# Variants of a minibinder against a mycobacterial transmembrane protein

The binder covered a largely helical surface of its target, a transmembrane protein from Mycobacteriaceae (possibly a single domain of it). Leucines and aromatic residues lined this surface, with charged side chains among and around them. The 93-residue minibinder lay across it mainly through helix 2, with further contacts from helix 1 and the loop between the two.

Target sequence: MNATTPSSPGGLPTRSEIENWDTSDLDNAATRWRVLAAGSEELFAQHRHNITAAGGTAWAGDARDAAIDRVTADMGVVRNQGDIQREAANIAEDGSRDIQAAKRDVLNAIADAEADGFRVGEDLSVTDTRRADLSTMAKRHTARQEHAEDIRWNAERLLQADAYLGERLQAKADELEGVRFAEDGT

Starting binder sequence: QSVAEPIDEVLDIDWKGNESPIIFKLAKKRALISVKFLIEVYLKVLGPDNENYEEAKKELEELYEELVEYLDAVENGDDDDVKKIKKKRKKKK

Backbone model:
Amino acid sequence: MNATTPSSPGGLPTRSEIENWDTSDLDNAATRWRVLAAGSEELFAQHRHNITAAGGTAWAGDARDAAIDRVTADMGVVRNQGDIQREAANIAEDGSRDIQAAKRDVLNAIADAEADGFRVGEDLSVTDTRRADLSTMAKRHTARQEHAEDIRWNAERLLQADAYLGERLQAKADELEGVRFAEDGT
Amino acid sequence: QSVAEPIDEVLDIDWKGNESPIIFKLAKKRALISVKFLIEVYLKVLGPDNENYEEAKKELEELYEELVEYLDAVENGDDDDVKKIKKKRKKKK
């Protein structure tokens, strides 16, 4: 099961969804975005070097100047693409850490409730497993409410961390769609 | 240096798809755009007059399509297809 949109009442993720929430693909992908950017930059840097170093008497002045101008403009595109990819990789790694920290907080809140004798369901509901007597009934009721609020608050933080990462990555994707080599005549 | 190596490294990630669906879709989209840009850069550097241009273009476009198939299979939860793609890649190494 992959992490998905929340399906429980109130829009929160289910307990199973939280337990399975993972960002390792994103971390691995961020590393590769950097490698791919560097690869494009390396290829084009060598290309620019070959164009400028191959000059000599074989080139006419205006033709050489035009080729150098074109390669320089194209290198700007390659560098811009690389900058966007490296920034997206930083965003992904920061977001992955934020999501994993929020996941850990939810799971700790669940574990605290269980250690206090409560059961936590798939819908994040908290129910007492102990038979309260009159002397402890009010304390158990208050403890149940406090555990339920803690779990739900942290589950909301997890959803917020995921949504924020999505907004930032979408913005970088939109920027990347605008990165194009210039066509001749434009 | 082989331009296919960075692309092979993306294909060699054991993609599990355990992010939220929106985050996985964005990661997939960015990986595909990044690979496509690298291919475009390589073909631009090689030049259309190079005798190997059409062969290189065909090979790189096939590798790109393999990546598309793999990431789509992961996104859709097609575990049998994912295993098939990984097995095919091991064999080619």

All structures were computed, and each effect described reflects how a predicted interface was rated, not a measurement. Every variant was made from, and compared with, the best design so far, called the template.

(1) L38Y replaced a helix 2 leucine that lay against target G39 and S40. The variant ranked far worse than the starting design. The tyrosine touched target L36 and G39 but not S40, and binder N18 lost its backbone hydrogen bond with target D22. A glycine and a serine let a side chain approach the target helix closely, so the larger ring may have pushed the binder out of position.

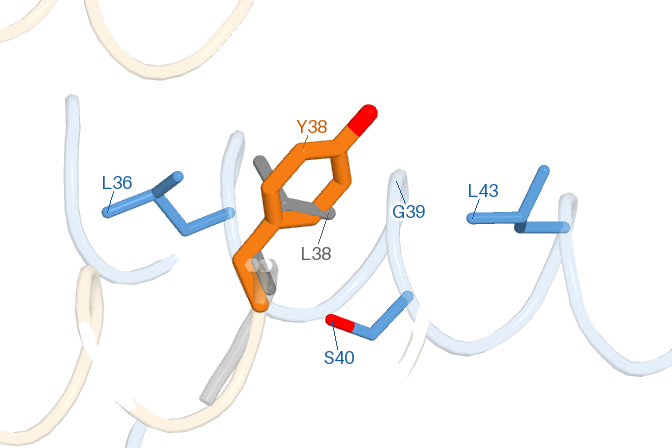
L38Y beside target L36, G39, S40 and L43, with the old side chain in gray, the new one in orange and target residues in blue. Here and below, any dashes link polar atoms that lie close in one sampled model; only those that persist from model to model count as bonds in the text.

(2) L26T changed the binder leucine in helix 2 that rested on target G166, L169 and Q170. The mutation was predicted to be deleterious. Threonine still met L169 and Q170 but not G166. Binder K29 gained a salt bridge with target D174, while binder E9 lost its own with target R32. The shorter, more polar side chain probably filled the space over the glycine less well.

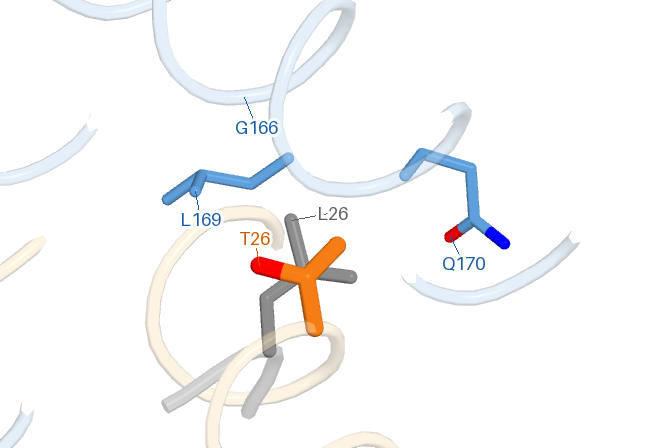
L26T with target G166, L169 and Q170.

(3) V45L lengthened a side chain at the far end of helix 2, where valine contacted target F44 and H47. The modelled interface deteriorated sharply. No reliable placement of the binder emerged, so it can only be inferred that leucine was a poor fit beside these rings.

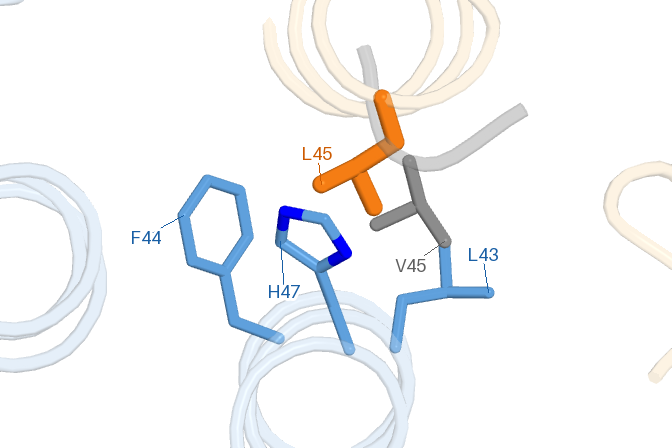
V45L near target L43, F44 and H47.

(4) K16Y+E19F put aromatic residues into the binder loop. The backbone of K16 had hydrogen-bonded to target D25. E19 had touched target T23, D25 and L26, hydrogen-bonded to the backbone of the latter two, and paired its own backbone with that of target D22. This variant ranked far lower, and its position on the target was uncertain. Phenylalanine cannot make glutamate's side-chain hydrogen bonds, which may have mattered in this template, but K16Y could also have been responsible.

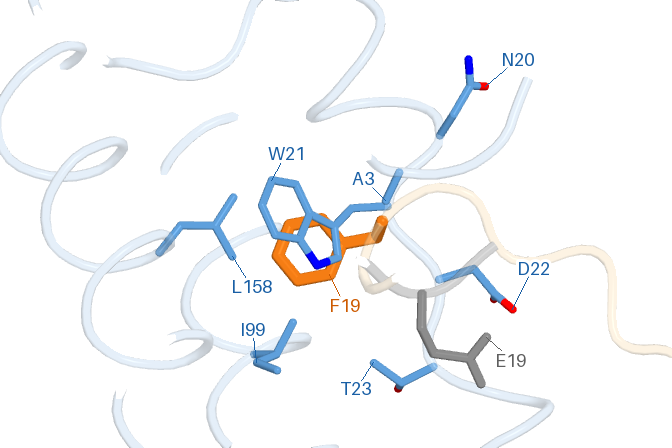
E19F, with the variant laid onto the earlier design's pose, near target N20, W21, D22 and T23.

(5) E9K+F37L altered both contacting helices. Binder E9 had formed a salt bridge with target R32, and binder F37 had sat among target S40, V77, V78, Q81 and F181. The pair was predicted to be strongly deleterious and gave no dependable model of the complex. Charge repulsion at R32 and an underfilled pocket are both plausible causes, and they could not be separated.

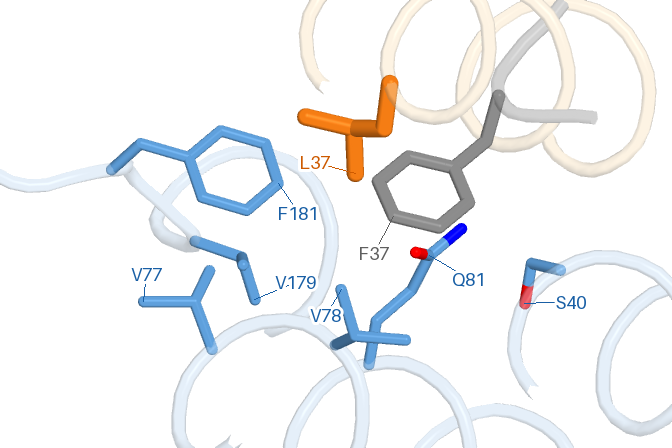
F37L among target S40, V77, V78, Q81 and F181.

(6) R89K exchanged one basic residue for another in binder helix 4, at a position with no consistent target contact. The variant ranked much worse. Lysine likewise made no stable contact, but binder N18 and E19 lost their backbone hydrogen bonds with target D22. The contacts at position 89 do not explain the result.

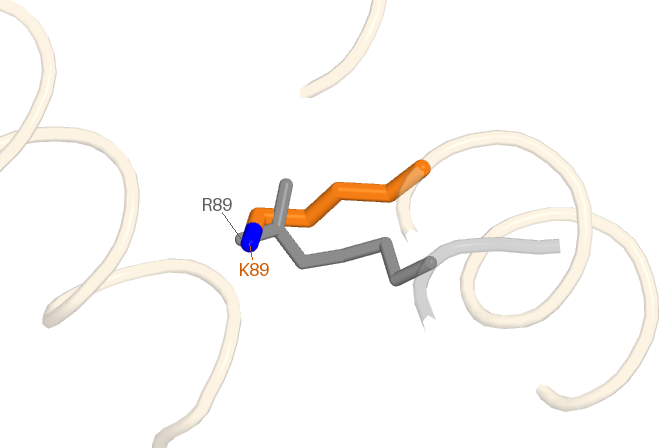
R89K, with the old binder laid onto the new pose and no target residue near enough to be drawn.

(7) N18S+E19A shortened adjacent loop residues. Both had made backbone hydrogen bonds with target D22, and E19 had also engaged target T23, D25 and L26. The modelled interface deteriorated markedly. The backbone of S18 bonded to D25 instead, and A19 only grazed D22. The loop probably lost an anchor on which this template relied, though neither mutation was tested alone.

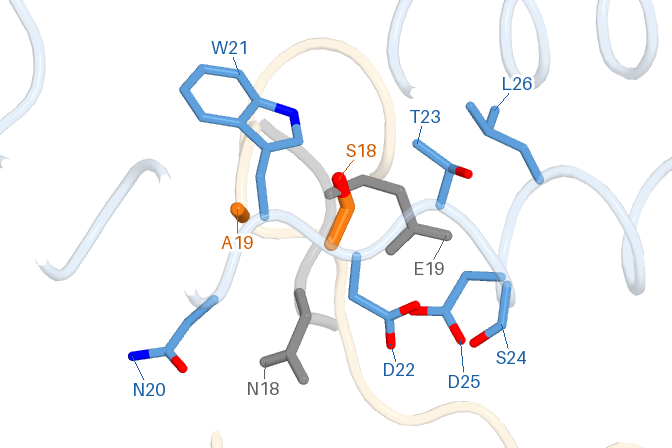
N18S+E19A along the target segment from N20 to L26.

(8) P6R+F24M replaced two binder residues at the margin of the interface, where P6 had brushed target L36 and F24 had brushed target D25. It ranked far below the template. R6 lay against the similarly charged target R32, M24 made no lasting contact, and binder W15 and K16 lost their hold on D25. Repulsion between the arginines may have disturbed helix 1 and the loop, although a contribution from F24M cannot be excluded.

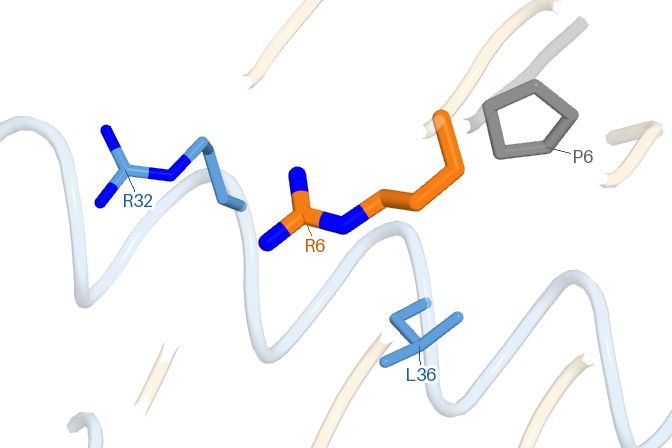
P6R near target R32 and L36, with the old binder laid onto the new pose.

(9) E19L+K44L removed charges at opposite ends of the interface. Binder E19 had held the target segment from D22 to L26, while binder K44 had lain against target F44 and F181 and formed a salt bridge with D74. The variant ranked far worse. The binder adopted a different pose, with L44 on target D25, L26 and W33, and L19 just reaching target R70 and A182. The lost polar contacts may have helped to set its orientation.

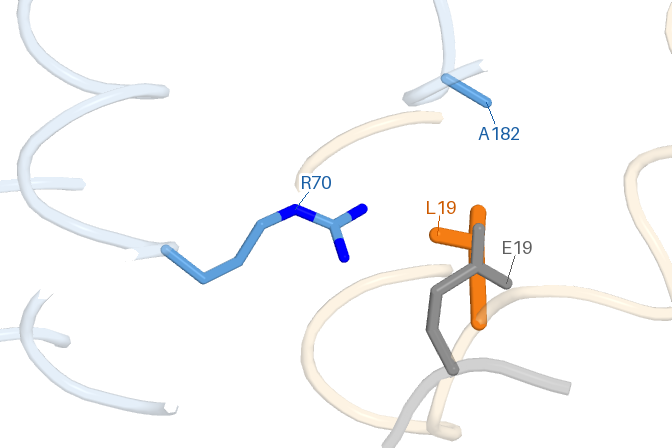
E19L near target R70 and A182, with the old binder laid onto the new pose.

(10) R30I changed the middle of helix 2, where arginine had contacted target W33, Q85, A88 and K172, with hydrogen bonds to Q85 and the K172 backbone. The modelled interface improved, and this variant became the template. Isoleucine settled against target W33, A173 and L176, and binder I23, A27 and K29 gained contacts nearby. In the loop, N18 lost its backbone bond with target D22, and E19 its bond to the backbone of target D25. A compact hydrophobic residue probably suited this mostly nonpolar patch better than a long, charged one.

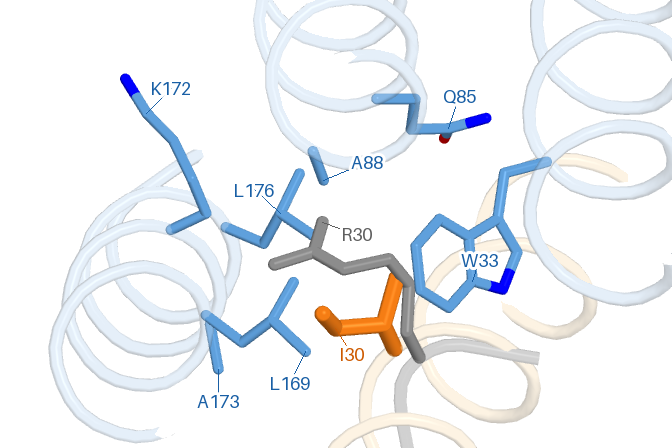
R30I with target W33, Q85, A88, K172, A173 and L176.

(11) N18L+E19Y was made on the R30I template, in which N18 touched target D22, and E19 kept a backbone bond with D22 while lying near the negative charge of target D25. The pair was predicted to be neutral and was not retained. L18 made only glancing contact with D22 and D25, and Y19 lay against target N20 and W21. With some of its hydrogen bonds already gone, the loop perhaps had less to lose than in the starting design.

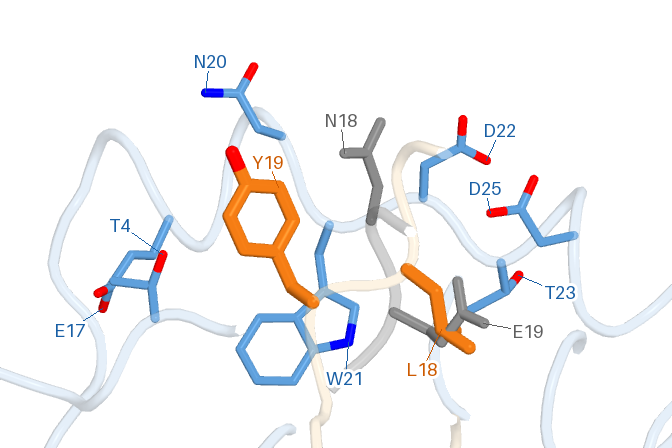
N18L+E19Y beside target N20, W21, D22 and D25.

(12) P6I+A27I introduced isoleucine into helices 1 and 2. P6 had scarcely reached target V35 and L36, and A27 had touched target W33. The variant ranked higher, and both mutations were carried forward with R30I. I6 now packed against V35 and L36, while I27 reached target D25, L26 and A29 as well as W33. Binder W15 gained a contact with target N28, although binder I23 lost one with target L169. Added nonpolar packing is the likely reason for the gain, but the share of each mutation is unknown.

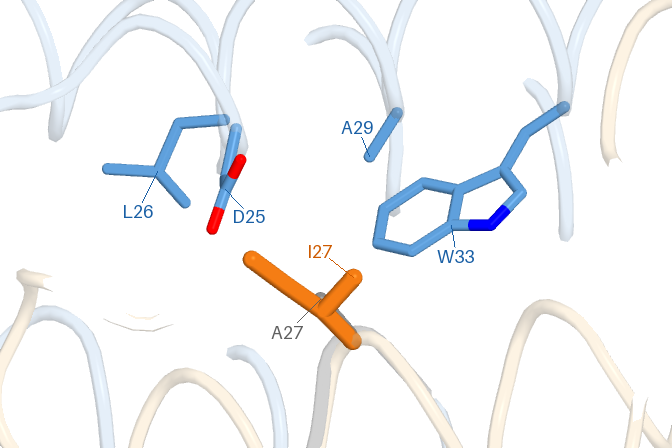
A27I with target D25, L26, A29 and W33.

(13) K44R replaced the binder lysine that, in the new template, lay on target F44 and F181, formed salt bridges with D74 and E183, and came close to R70. The ranking was essentially unchanged, and lysine was kept. Arginine preserved the aromatic contacts and the D74 salt bridge, though not the bridge to E183. Either long, basic side chain appeared able to serve here.

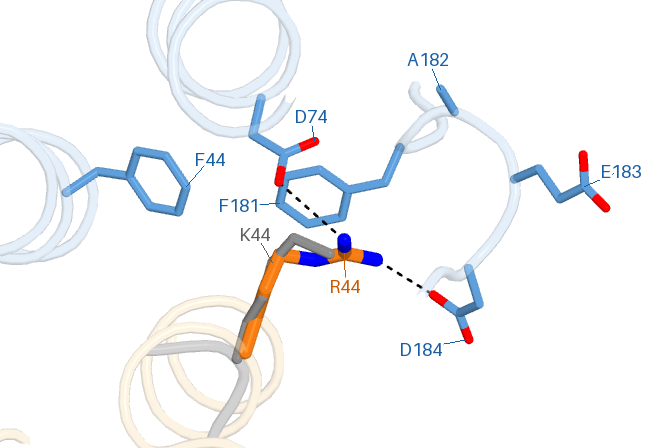
K44R among target F44, D74, F181 and E183.

(14) V10L+E19I changed a helix 1 valine that touched target R32 and the loop glutamate, which now rested against target D25. The variant ranked level with the template and was set aside. L10 reached target L36 in addition to R32, whereas I19 only skimmed target W21, D22, T23 and D25. Binder N18 regained its backbone bond with target D22, and binder V45 lost contact with target F44. Small gains and losses may have cancelled.

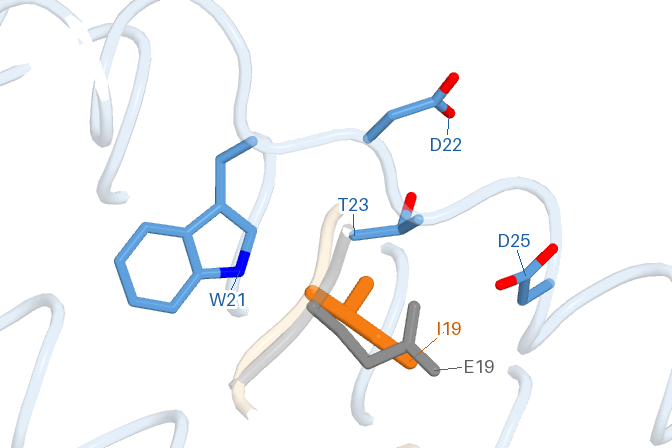
E19I near target W21, D22, T23 and D25.

(15) G17K added a side chain to a loop position whose backbone hydrogen-bonded to target D25. The modelled interface neither improved nor deteriorated appreciably, so the template stood. K17 made the same bond, although binder W15 and F24 lost contacts with target N28 and D25, respectively. The position was probably tolerant because its interaction ran through the main chain.

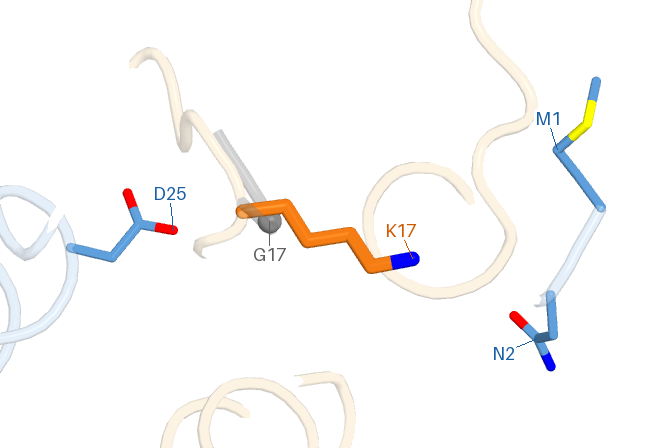
G17K with target M1, N2 and D25.

(16) I13W+E75L altered a loop isoleucine that contacted target N28 and R32, and a helix 3 glutamate in marginal contact with target M1. The combination was predicted to be neutral and was not adopted. W13 lay on target S24 and N28 and hydrogen-bonded to D25, and the L75 backbone bonded to target N2. Losses elsewhere, including the contact of binder I27 with target W33, may have offset these additions.

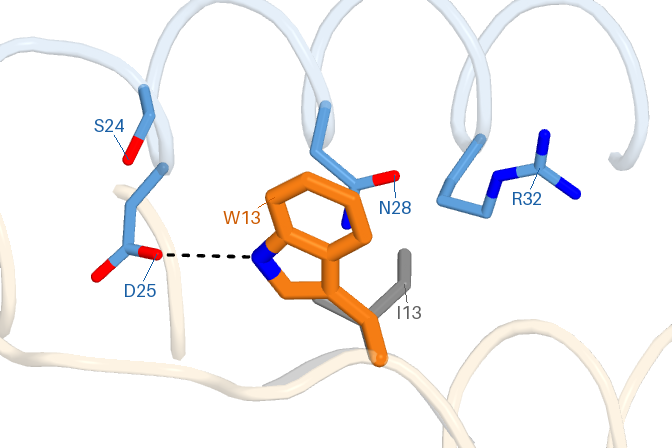
I13W beside target S24, D25, N28 and R32.

The best design was variant 12, which carried P6I+A27I+R30I. It ranked far better than the starting design, and its interface was predicted with confidence.

Final binder sequence: QSVAEIIDEVLDIDWKGNESPIIFKLIKKIALISVKFLIEVYLKVLGPDNENYEEAKKELEELYEELVEYLDAVENGDDDDVKKIKKKRKKKK

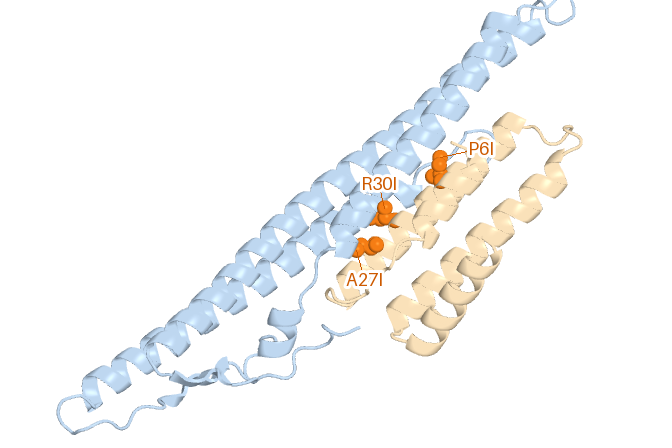
The whole final complex, with the target in pale blue, the binder in pale orange and the side chains of P6I+A27I+R30I as orange spheres.

Overall, the predictions favored a binder whose helix 2 presented a closely fitted hydrophobic face. At its centre, isoleucine was preferred to arginine at position 30, against target W33, L169, A173 and L176. Isoleucines at position 27, by target A29 and W33, and at position 6 of helix 1, by target V35 and L36, were favored as a pair. The best design also kept binder L26 and L38 over target G166 and G39, F37 in the pocket by target V77, V78 and F181, and V41 and V45 against target F44. Shape appeared to matter as well as hydrophobicity, since the predictions disfavored threonine at position 26 and, strongly, tyrosine at 38 and leucine at 45.

Around this face, the favored design paired opposite charges: binder E9 with target R32, binder K29 with target E177, and lysine or arginine at position 44 with target D74. Positive charge near R32, a smaller residue at 37 and loss of the charge at 44 all occurred in variants that ranked far lower, though always alongside another mutation. The loop met target D25 largely through its backbone. Variants altering E19 fared poorly while its side chain bonded to the target backbone, and loop changes were merely neutral once R30I was present. The predictions thus favored filling the nonpolar surface around target W33 with branched aliphatic side chains while preserving the flanking salt bridges.